# Fitting a nanobody to a cyclo-ligase surface

This site asks a binder to cover oily side chains while also accommodating charged ones. The target is 5-formyltetrahydrofolate cyclo-ligase from Pseudomonadota, possibly a single domain of it. Its strands present leucine, isoleucine, valine and tyrosine beside an N-terminal stretch containing glutamate, arginine and aspartate.

Target sequence: SETRPDLVVCPLLAFDAKGHRLGQGGGYYDRTLHQLRLEGPIIAIGLAFAEQEVEALPADDLDQRLDGILTETGYRAFS

Starting nanobody (VHH): QVQLVESGGGLVQAGGSLRLSCAASGFTGIPLLAHWYRQAPGKEREWVAAIIILDGRTHYADSVKGRFTISRDNAKNTVYLQMNSLKPEDTAVYYCNVRELVGIGETEDYWGQGTQVTVSS

Folding the sequences together gives this model.
């Protein structure tokens, strides 16, 4: 069947260069993105200020990474 | 006021090619995602292709994969649909849709008025 992708804008407290994010709510966005991605392609773009980038965030294999980050300085895609 | 204007449609023989354009103007925010849809007479609007405007990644409906290519030129605020190996069942009005980030966590969708593609056998 045909699968139209959808897009989610994810607010966050912090992000790193690998597309990991820290949000409020004890993993809410990870569980939501995981469930949505089981149903079809989801493009996850974080919305943040550039100062919210940190050197590294803890992550495990089930964490849902961002596809890109949009800040006041521009857009950066994560691989 | 955001406007999307499709062009490039026309009459073409089966097996032929057309390139559609969706020229956009009036964005005050950031365009994130563009789609092409199509609608044949008496049928529901059908999704065709998508592109993430900022990074160029693409997705296609199974019915057009391998034959159609969506692309963009961000300097011109224009999204394209290259349609090759056209079949009579591709006959439809083609619409572009762009999703714009307009606020913190808020998006808006805009639609063009459409361009007719007619594929003769």
């Amino acid at each position: 069947s045909e699968t139209r992708p959808d897009l989610v804008v994810c607010p966050l407290l912090a992000f790193d260069a690998k597309g990991h994010r820290l949000g409020q709510g004890g993993g809410y966005y990870d569980r939501t993105l995981h469930q949505l991605r089981l149903e079809g392609p989801i493009i996850a773009i974080g919305l943040a200020f550039a100062e919210q980038e940190v050197e590294a965030l803890p992550a495990d294999d089930l964490d849902q990474r961002l596809d890109g980050i949009l800040t006041e300085t521009g857009y950066r895609a994560f691989s | 006021q955001v406007q999307l204007v499709e062009s490039g449609g026309g009459l073409v023989q089966a097996g032929g090619s057309l390139r559609l354009s969706c020229a956009a103007s009036g964005f005050t925010g950031i365009p994130l995602l563009a789609h092409w849809y199509r609608q044949a007479p008496g049928k529901e609007r059908e999704w065709v292709a998508a592109i993430i405007i900022l990074d160029g990644r693409t997705h296609y409906a199974d019915s057009v994969k391998g034959r159609f290519t969506i692309s963009r030129d961000n300097a011109k605020n224009t999204v394209y649909l290259q349609m090759n190996s056209l079949k009579p069942e591709d006959t439809a009005v083609y619409y572009c849709n762009v999703r714009e980030l307009v606020g913190i966590g808020e998006t808006e969708d805009y639609w063009g008025q459409g361009t007719q593609v007619t594929v003769s056998s």

Every structure and binding effect described here is predicted by computation, not measured. Residues are numbered sequentially along each chain, without an antibody numbering scheme. All mutations are in the nanobody, and each variant is built on and compared with the reference, the best design so far.

## 1. Positions 57 and 101

Q: Arg57 in CDR2 hydrogen-bonds to the backbone of target Asp67, and Leu101 in CDR3 rests on target Val9. What does p.Arg57Tyr/p.Leu101Tyr do?

A: The variant comes out behind in the prediction. It has no reliable pose, so neither tyrosine can be singled out as the cause.

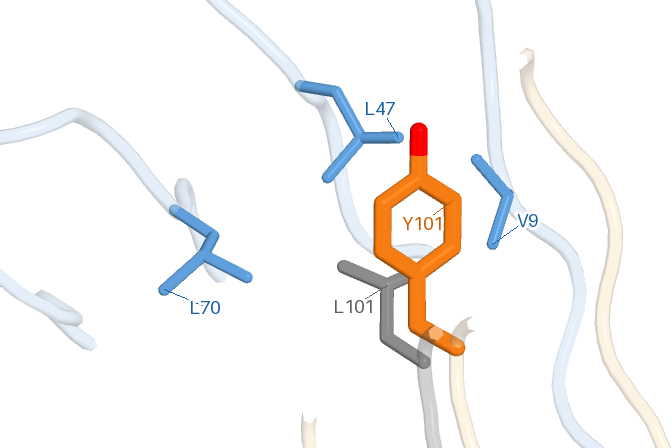
Close-up of p.Leu101Tyr with target Val9, Leu47 and Leu70, showing the old side chain in gray, the new one in orange and target residues in blue. The close-ups each come from a single predicted structure, whose polar contacts are dashed; some don't hold up in repeat predictions, and the text doesn't count them.

## 2. Position 50

Q: Ala50 in CDR2 lies against target Pro5. What follows from p.Ala50Trp?

A: The predicted effect is strongly negative, and the complex cannot be modelled with confidence. A space suited to a methyl group probably cannot hold an indole.

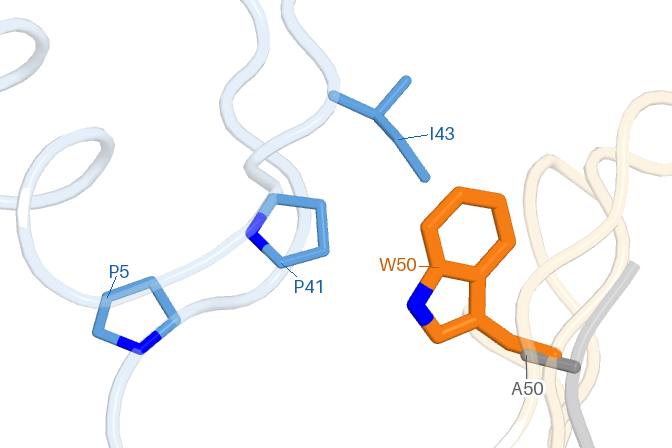
The p.Ala50Trp site with target Pro5, Pro41 and Ile43.

## 3. Position 59

Q: His59 in CDR2 also contacts target Pro5. How does p.His59Gln fare?

A: It is expected to hurt. Gln59 only grazes target Thr3, Pro5 and Pro41, and binder His35 loses contact with target Arg4. A flexible amide likely covers proline less well than a flat ring does.

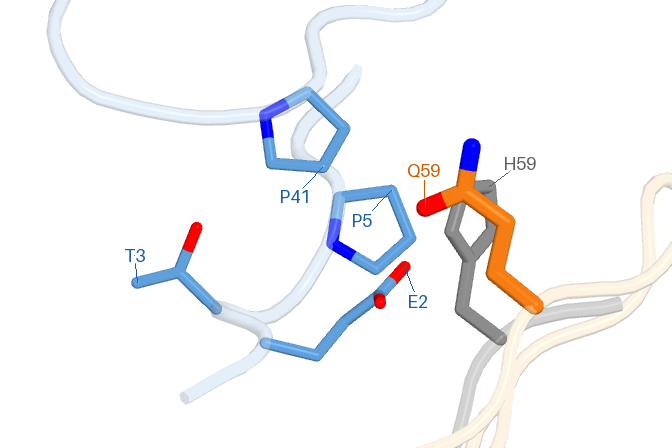
The p.His59Gln site with target Glu2, Thr3, Pro5 and Pro41.

## 4. Positions 33 and 59

Q: Leu33 in CDR1 touches target Leu7, while His59 meets target Pro5. What comes of p.Leu33Ile/p.His59Phe?

A: This variant comes out ahead in the prediction and becomes the reference. Ile33 stays on Leu7, and Phe59 spreads across target Glu2, Pro5, Pro41 and Ile43, although binder Arg57 loses its backbone hydrogen bond. The broader nonpolar contact is a plausible reason, but the two mutations' contributions cannot be separated.

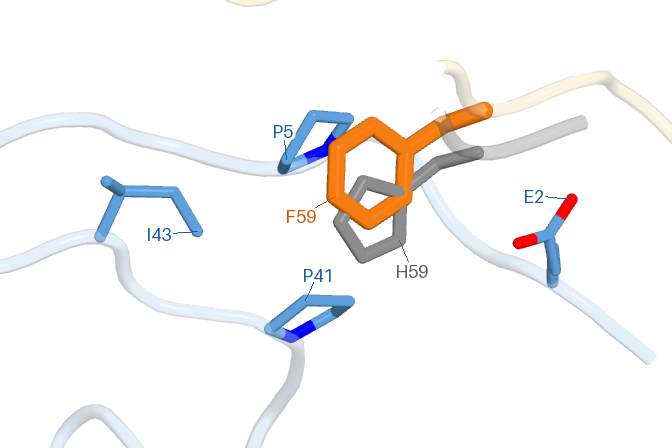
The p.His59Phe site with target Glu2, Pro5, Pro41 and Ile43.

## 5. Position 59

Q: Phe59 covers target Glu2, Pro5, Pro41 and Ile43. What happens with p.Phe59Asn?

A: The predicted effect is negative. Asn59 retains only Pro5, and the return of binder Arg57's hydrogen bond does not compensate. Together with the glutamine result, this suggests that the patch prefers a ring to a polar amide.

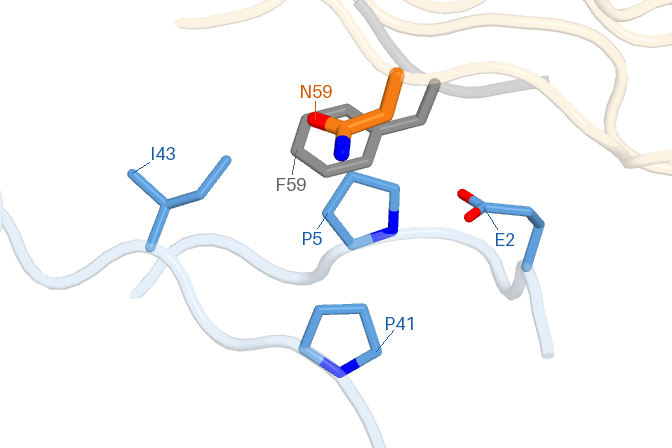
The p.Phe59Asn site with target Glu2, Pro5, Pro41 and Ile43.

## 6. Position 58

Q: Thr58 in CDR2 just brushes target Glu2. What is the effect of p.Thr58His?

A: Predicted binding is essentially unchanged, and the reference stays. His58 makes no lasting contact with the target, consistent with a position at the margin of the interface.

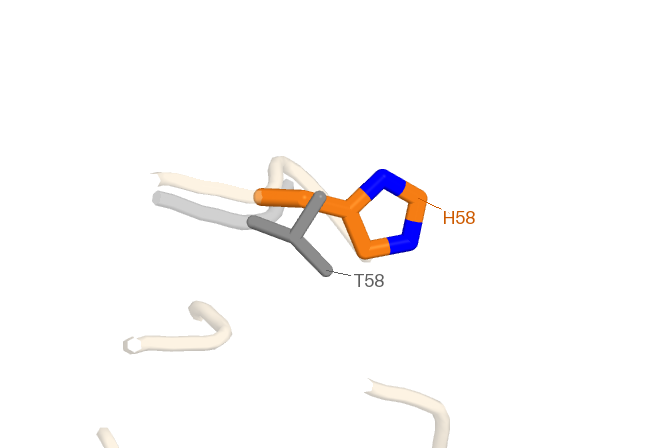
The p.Thr58His site, with no target residue near enough to be drawn.

## 7. Positions 35 and 99

Q: His35 in CDR1 leans on target Arg4. Arg99 in CDR3 forms a salt bridge with target Asp6 and a hydrogen bond to the backbone of target Leu7. What does p.His35Leu/p.Arg99Ser do?

A: The variant falls far behind in the prediction and yields no trustworthy pose. Serine lacks arginine's charge and reach, and leucine cannot hydrogen-bond through its side chain, so either mutation could contribute.

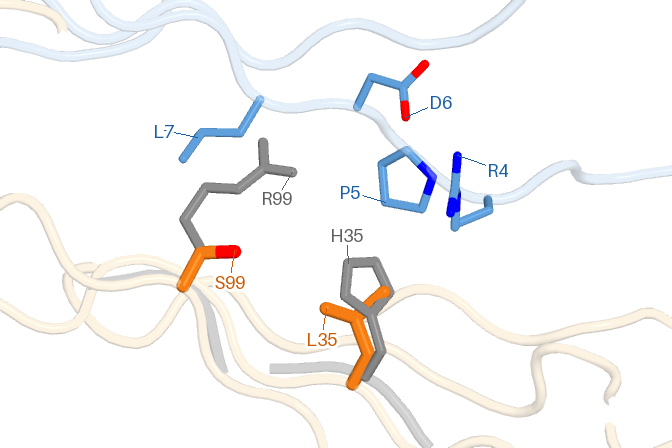
The p.His35Leu/p.Arg99Ser sites with target Arg4, Pro5, Asp6 and Leu7.

## 8. Position 35

Q: With His35 against target Arg4, how does p.His35Tyr fare?

A: It is expected to help, and Tyr35 is carried forward. The ring keeps the Arg4 contact, and the residue adds a hydrogen bond to the backbone of target Pro5. Binder Tyr37 also settles against Arg4, though binder Arg99 now lies near that like charge. Tyrosine probably succeeds by combining a flat face with a hydroxyl that reaches the backbone.

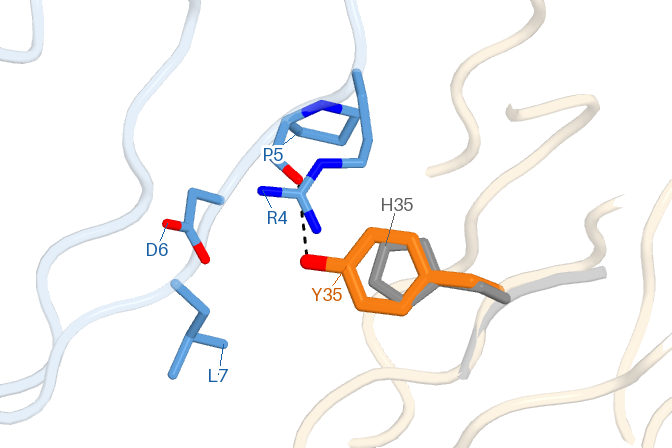
The p.His35Tyr site with target Arg4, Pro5, Asp6 and Leu7.

## 9. Position 99

Q: Arg99 pairs with target Asp6 and bonds to the target's Leu7 backbone, but sits near target Arg4. What follows from p.Arg99Ile?

A: The prediction puts this variant behind. Ile99 touches Leu7 but gives up the salt bridge and hydrogen bond, while binder Leu101 shifts from target Val9 to Leu47. Arginine's polar interactions appear to outweigh any repulsion from Arg4.

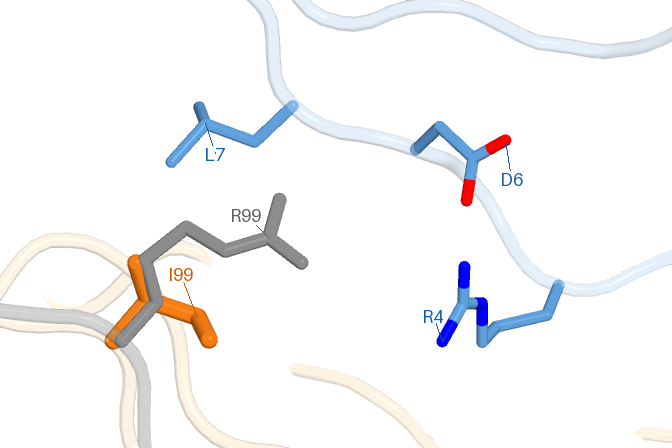
The p.Arg99Ile site with target Arg4, Asp6 and Leu7.

## 10. Positions 35 and 54

Q: Tyr35 engages target Arg4 and the Pro5 backbone, and Leu54 in CDR2 lies on target Tyr75. What comes of p.Tyr35Glu/p.Leu54Trp?

A: The predicted effect is strongly negative, with no dependable pose. Glutamate could in principle pair with Arg4, but it removes the ring and brings negative charge near target Asp6. Tryptophan's bulk may also be responsible.

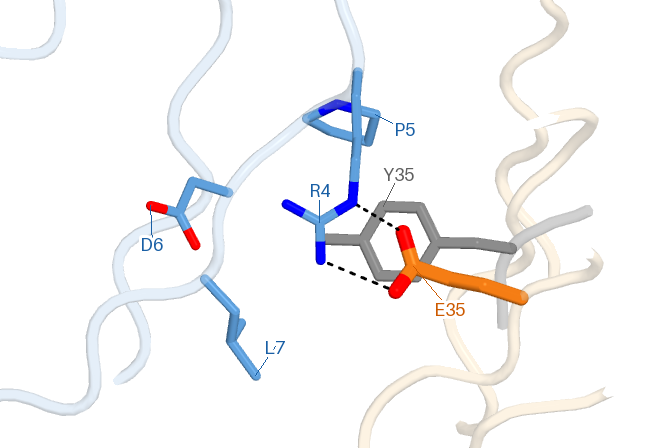
The p.Tyr35Glu site with target Arg4, Pro5, Asp6 and Leu7.

## 11. Position 105

Q: Gly105 in CDR3 skims target Val9 and Leu47. What happens with p.Gly105Ala?

A: The two designs come out about level in the prediction, so glycine stays. Ala105 reaches target Pro11, but this small peripheral contact seems to add little.

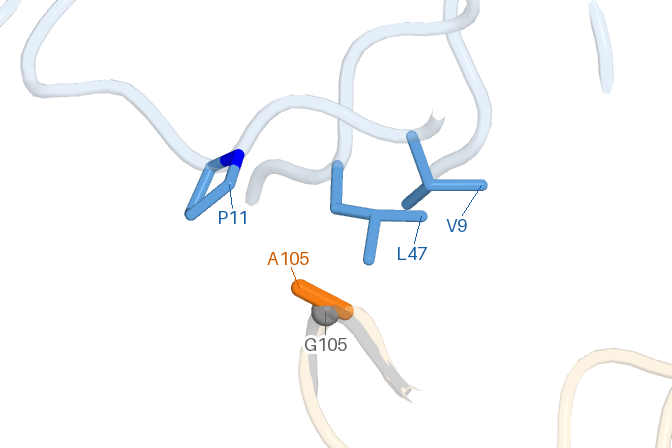
The p.Gly105Ala site with target Val9, Pro11 and Leu47.

## 12. Positions 33 and 35

Q: Ile33 contacts target Leu7, and Tyr35 holds target Arg4 and the Pro5 backbone. What does p.Ile33Val/p.Tyr35Phe do?

A: It is expected to hurt considerably. Val33 touches target Leu7 and Ile43, but Phe35 loses both Arg4 and the hydrogen bond, only grazing Pro5. Binder Ala50 leaves Pro5, and binder Arg99 loses its backbone bond. The missing hydroxyl is a likely cause, though valine's part is unresolved.

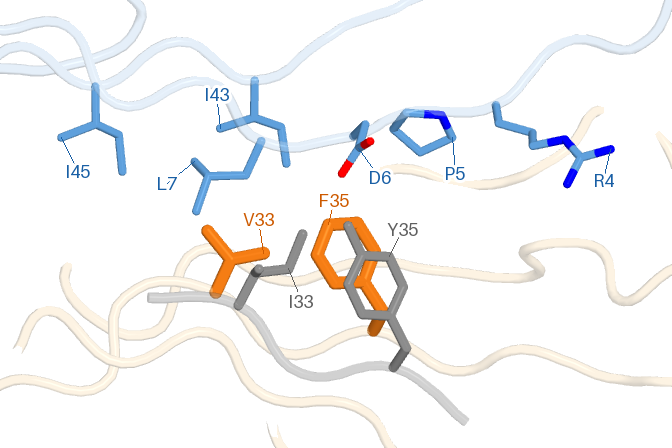
The p.Ile33Val/p.Tyr35Phe sites with target Arg4, Pro5, Asp6, Leu7, Ile43 and Ile45.

## 13. Positions 32 and 35

Q: Leu32 in CDR1 sits on target Leu7, and Tyr35 meets target Arg4 and Pro5. How does p.Leu32Tyr/p.Tyr35Gln fare?

A: It comes out far behind in the prediction, and its placement is uncertain. Glutamine can donate a hydrogen bond but lacks tyrosine's reach and rigid ring, while Tyr32 may crowd Leu7. Neither explanation is tested separately.

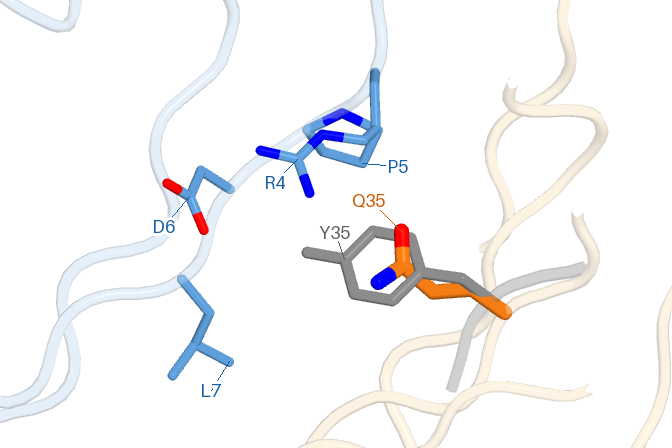
The p.Tyr35Gln site with target Arg4, Pro5, Asp6 and Leu7, the variant superimposed on the earlier design's pose.

## 14. Position 55

Q: Asp55 in CDR2 lies against target Tyr75 and hydrogen-bonds to it. What is the effect of p.Asp55Leu?

A: The predicted effect is negative. Leu55 touches target Ala77 instead of Tyr75. That small nonpolar contact probably cannot replace the fit of a short, polar side chain beside the tyrosine.

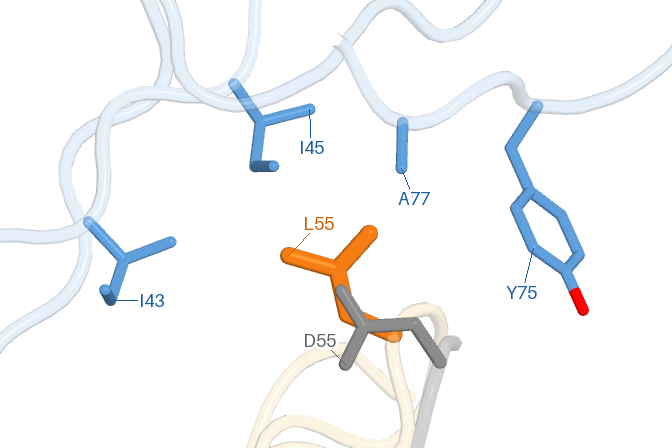
The p.Asp55Leu site with target Ile43, Ile45, Tyr75 and Ala77.

## 15. Positions 52 and 99

Q: Ile52 in CDR2 contacts target Ile43, while Arg99 engages target Asp6 and the Leu7 backbone near Arg4. What follows from p.Ile52Arg/p.Arg99Leu?

A: The pair is expected to hurt badly, and no convincing pose emerges. It puts a charge at a hydrophobic patch and removes the partner of Asp6, and both changes may be costly.

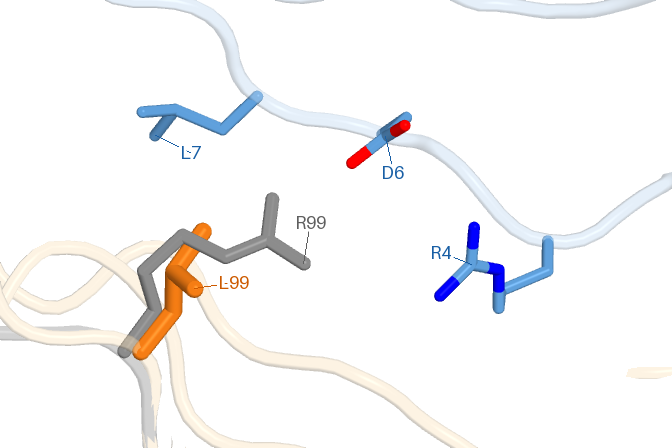
The p.Arg99Leu site with target Arg4, Asp6 and Leu7, the variant superimposed on the earlier design's pose.

## 16. Position 52

Q: With Ile52 resting on target Ile43, what comes of p.Ile52Trp?

A: The variant comes out behind in the prediction. Trp52 reaches target Leu7, Ile43, Ile45 and Tyr75, and hydrogen-bonds to Tyr75. Elsewhere, however, binder Ile33, Tyr37 and Trp47 lose their packing against target Leu7, Arg4 and Glu2, respectively. The large indole may gain its contacts by displacing other parts of the interface.

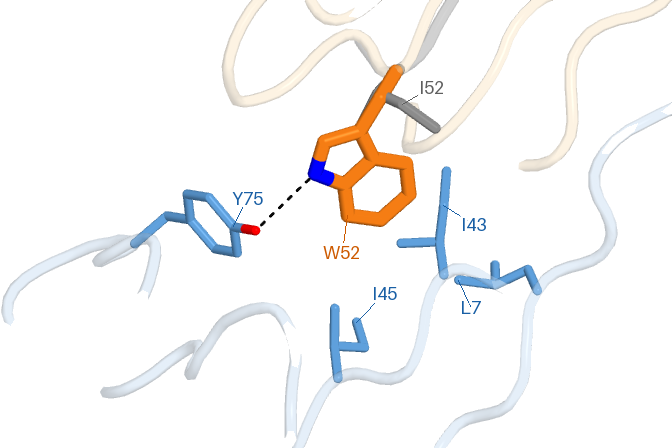
The p.Ile52Trp site with target Leu7, Ile43, Ile45 and Tyr75.

## 17. Position 32

Q: Leu32 lies against target Leu7. What does p.Leu32Arg do?

A: The predicted effect is strongly negative. Arg32 finds no stable contact with the target, and binder Arg99 loses its bond to the Leu7 backbone. This nonpolar spot likely offers a charged group nothing in return for the lost leucine contact.

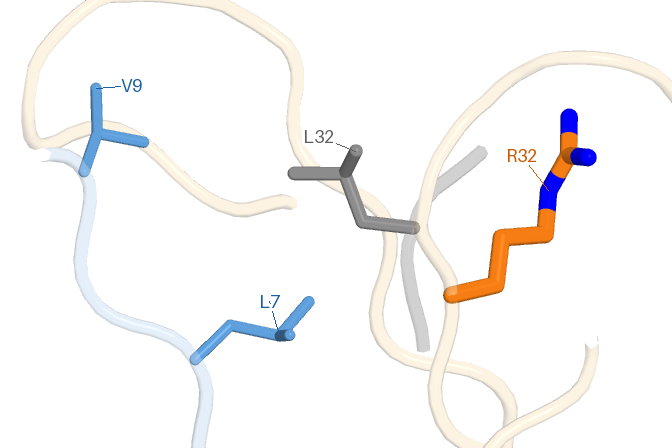
The p.Leu32Arg site with target Leu7 and Val9.

## 18. Positions 32 and 54

Q: Leu32 contacts target Leu7, and Leu54 contacts target Tyr75. What happens with p.Leu32Pro/p.Leu54Glu?

A: The prediction places this variant far behind. Pro32 still touches Leu7, and Glu54 touches target Tyr75 and Ala77, but binder Asp55 lets go of Tyr75 and binder Ile30 leaves target Leu70. Proline may reshape CDR1, or glutamate may repel neighbouring Asp55; the contacts do not settle which matters more.

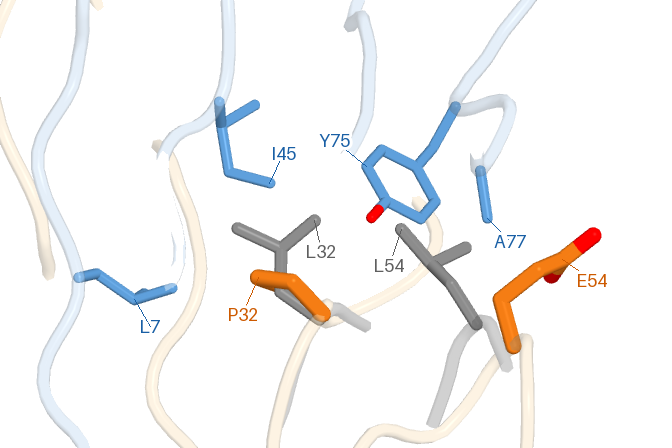
The p.Leu32Pro/p.Leu54Glu sites with target Leu7, Ile45, Tyr75 and Ala77, the old binder superimposed on the new pose.

## 19. Positions 52 and 57

Q: Ile52 sits on target Ile43, and Arg57 by now only brushes target Ile43, Asp67 and Tyr75. How does p.Ile52Phe/p.Arg57Lys fare?

A: The predicted effect is positive, and both mutations enter the reference. Phe52 spans target Leu7, Ile43, Ile45 and Tyr75, while Lys57 has no persistent contact. Binder Leu54 gains target Leu70, although binder Asp55 and Arg99 lose their hydrogen bonds to target Tyr75 and the Leu7 backbone. Phenylalanine may fill the patch with less disruption than tryptophan, but lysine's contribution is not isolated.

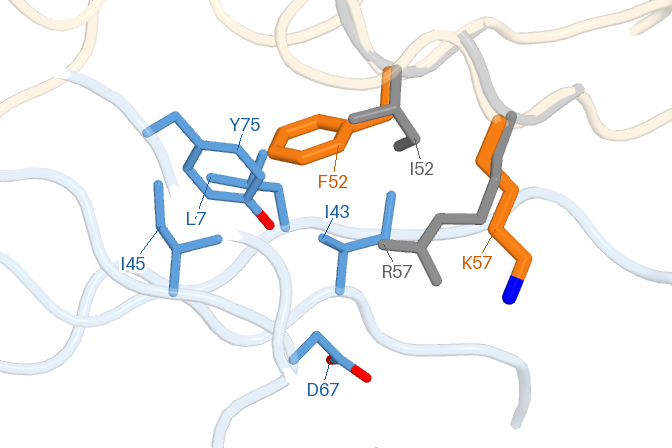
The p.Ile52Phe/p.Arg57Lys sites with target Leu7, Ile43, Ile45, Asp67 and Tyr75.

## The resulting design

Variant 19 is the best design overall, carrying p.Leu33Ile/p.His35Tyr/p.Ile52Phe/p.Arg57Lys/p.His59Phe. It comes out far ahead of the start in the prediction, and its interface is modelled with moderate confidence.

Final sequence: QVQLVESGGGLVQAGGSLRLSCAASGFTGIPLIAYWYRQAPGKEREWVAAIFILDGKTFYADSVKGRFTISRDNAKNTVYLQMNSLKPEDTAVYYCNVRELVGIGETEDYWGQGTQVTVSS

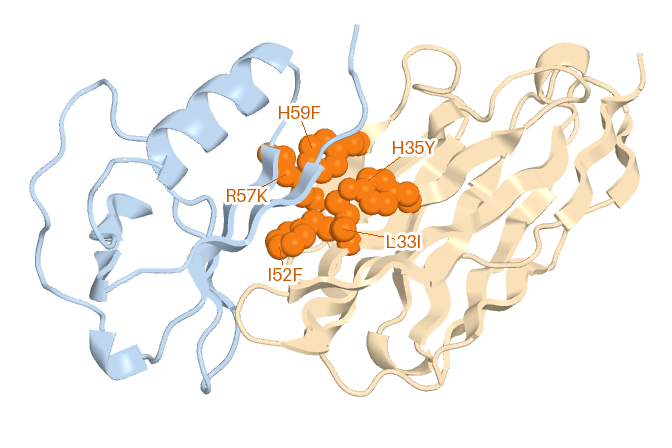
The whole final complex, with the target in pale blue, the binder in pale orange and side chains that differ from the start as orange spheres.

## What this target wants from a binder

Along the target's N-terminal stretch, the predictions favor aromatic rings and well-placed polar groups. Binder Tyr35 has the clearest support, contacting target Arg4 and bonding to the Pro5 backbone. Phe59 and the small Ala50 also meet Pro5, while Arg99 supplies the positive partner for target Asp6. Framework residues complete this region in the model, though none is varied: Tyr37 bonds to target Arg4, Trp47 lies along target Glu2 to Pro5, and Asp62 and Lys65 engage target Glu2.

Over the target's strands, the predictions favor hydrophobic side chains of fitting size. Binder Leu32 and Ile33 cover target Leu7, Phe52 extends across target Leu7, Ile43, Ile45 and Tyr75, and Leu54 meets target Leu70 and Tyr75. Beside Tyr75, aspartate is preferred to leucine at binder position 55.

The predictions argue against tryptophan at binder positions 50 and 52, arginine at 32, amides at 59 and removing the charge at 99. Every variant that replaces Tyr35 falls far behind, although each also carries a second mutation. The substitutions tried at peripheral positions 58 and 105 make little predicted difference. New contacts appear most useful when they leave the surrounding packing intact.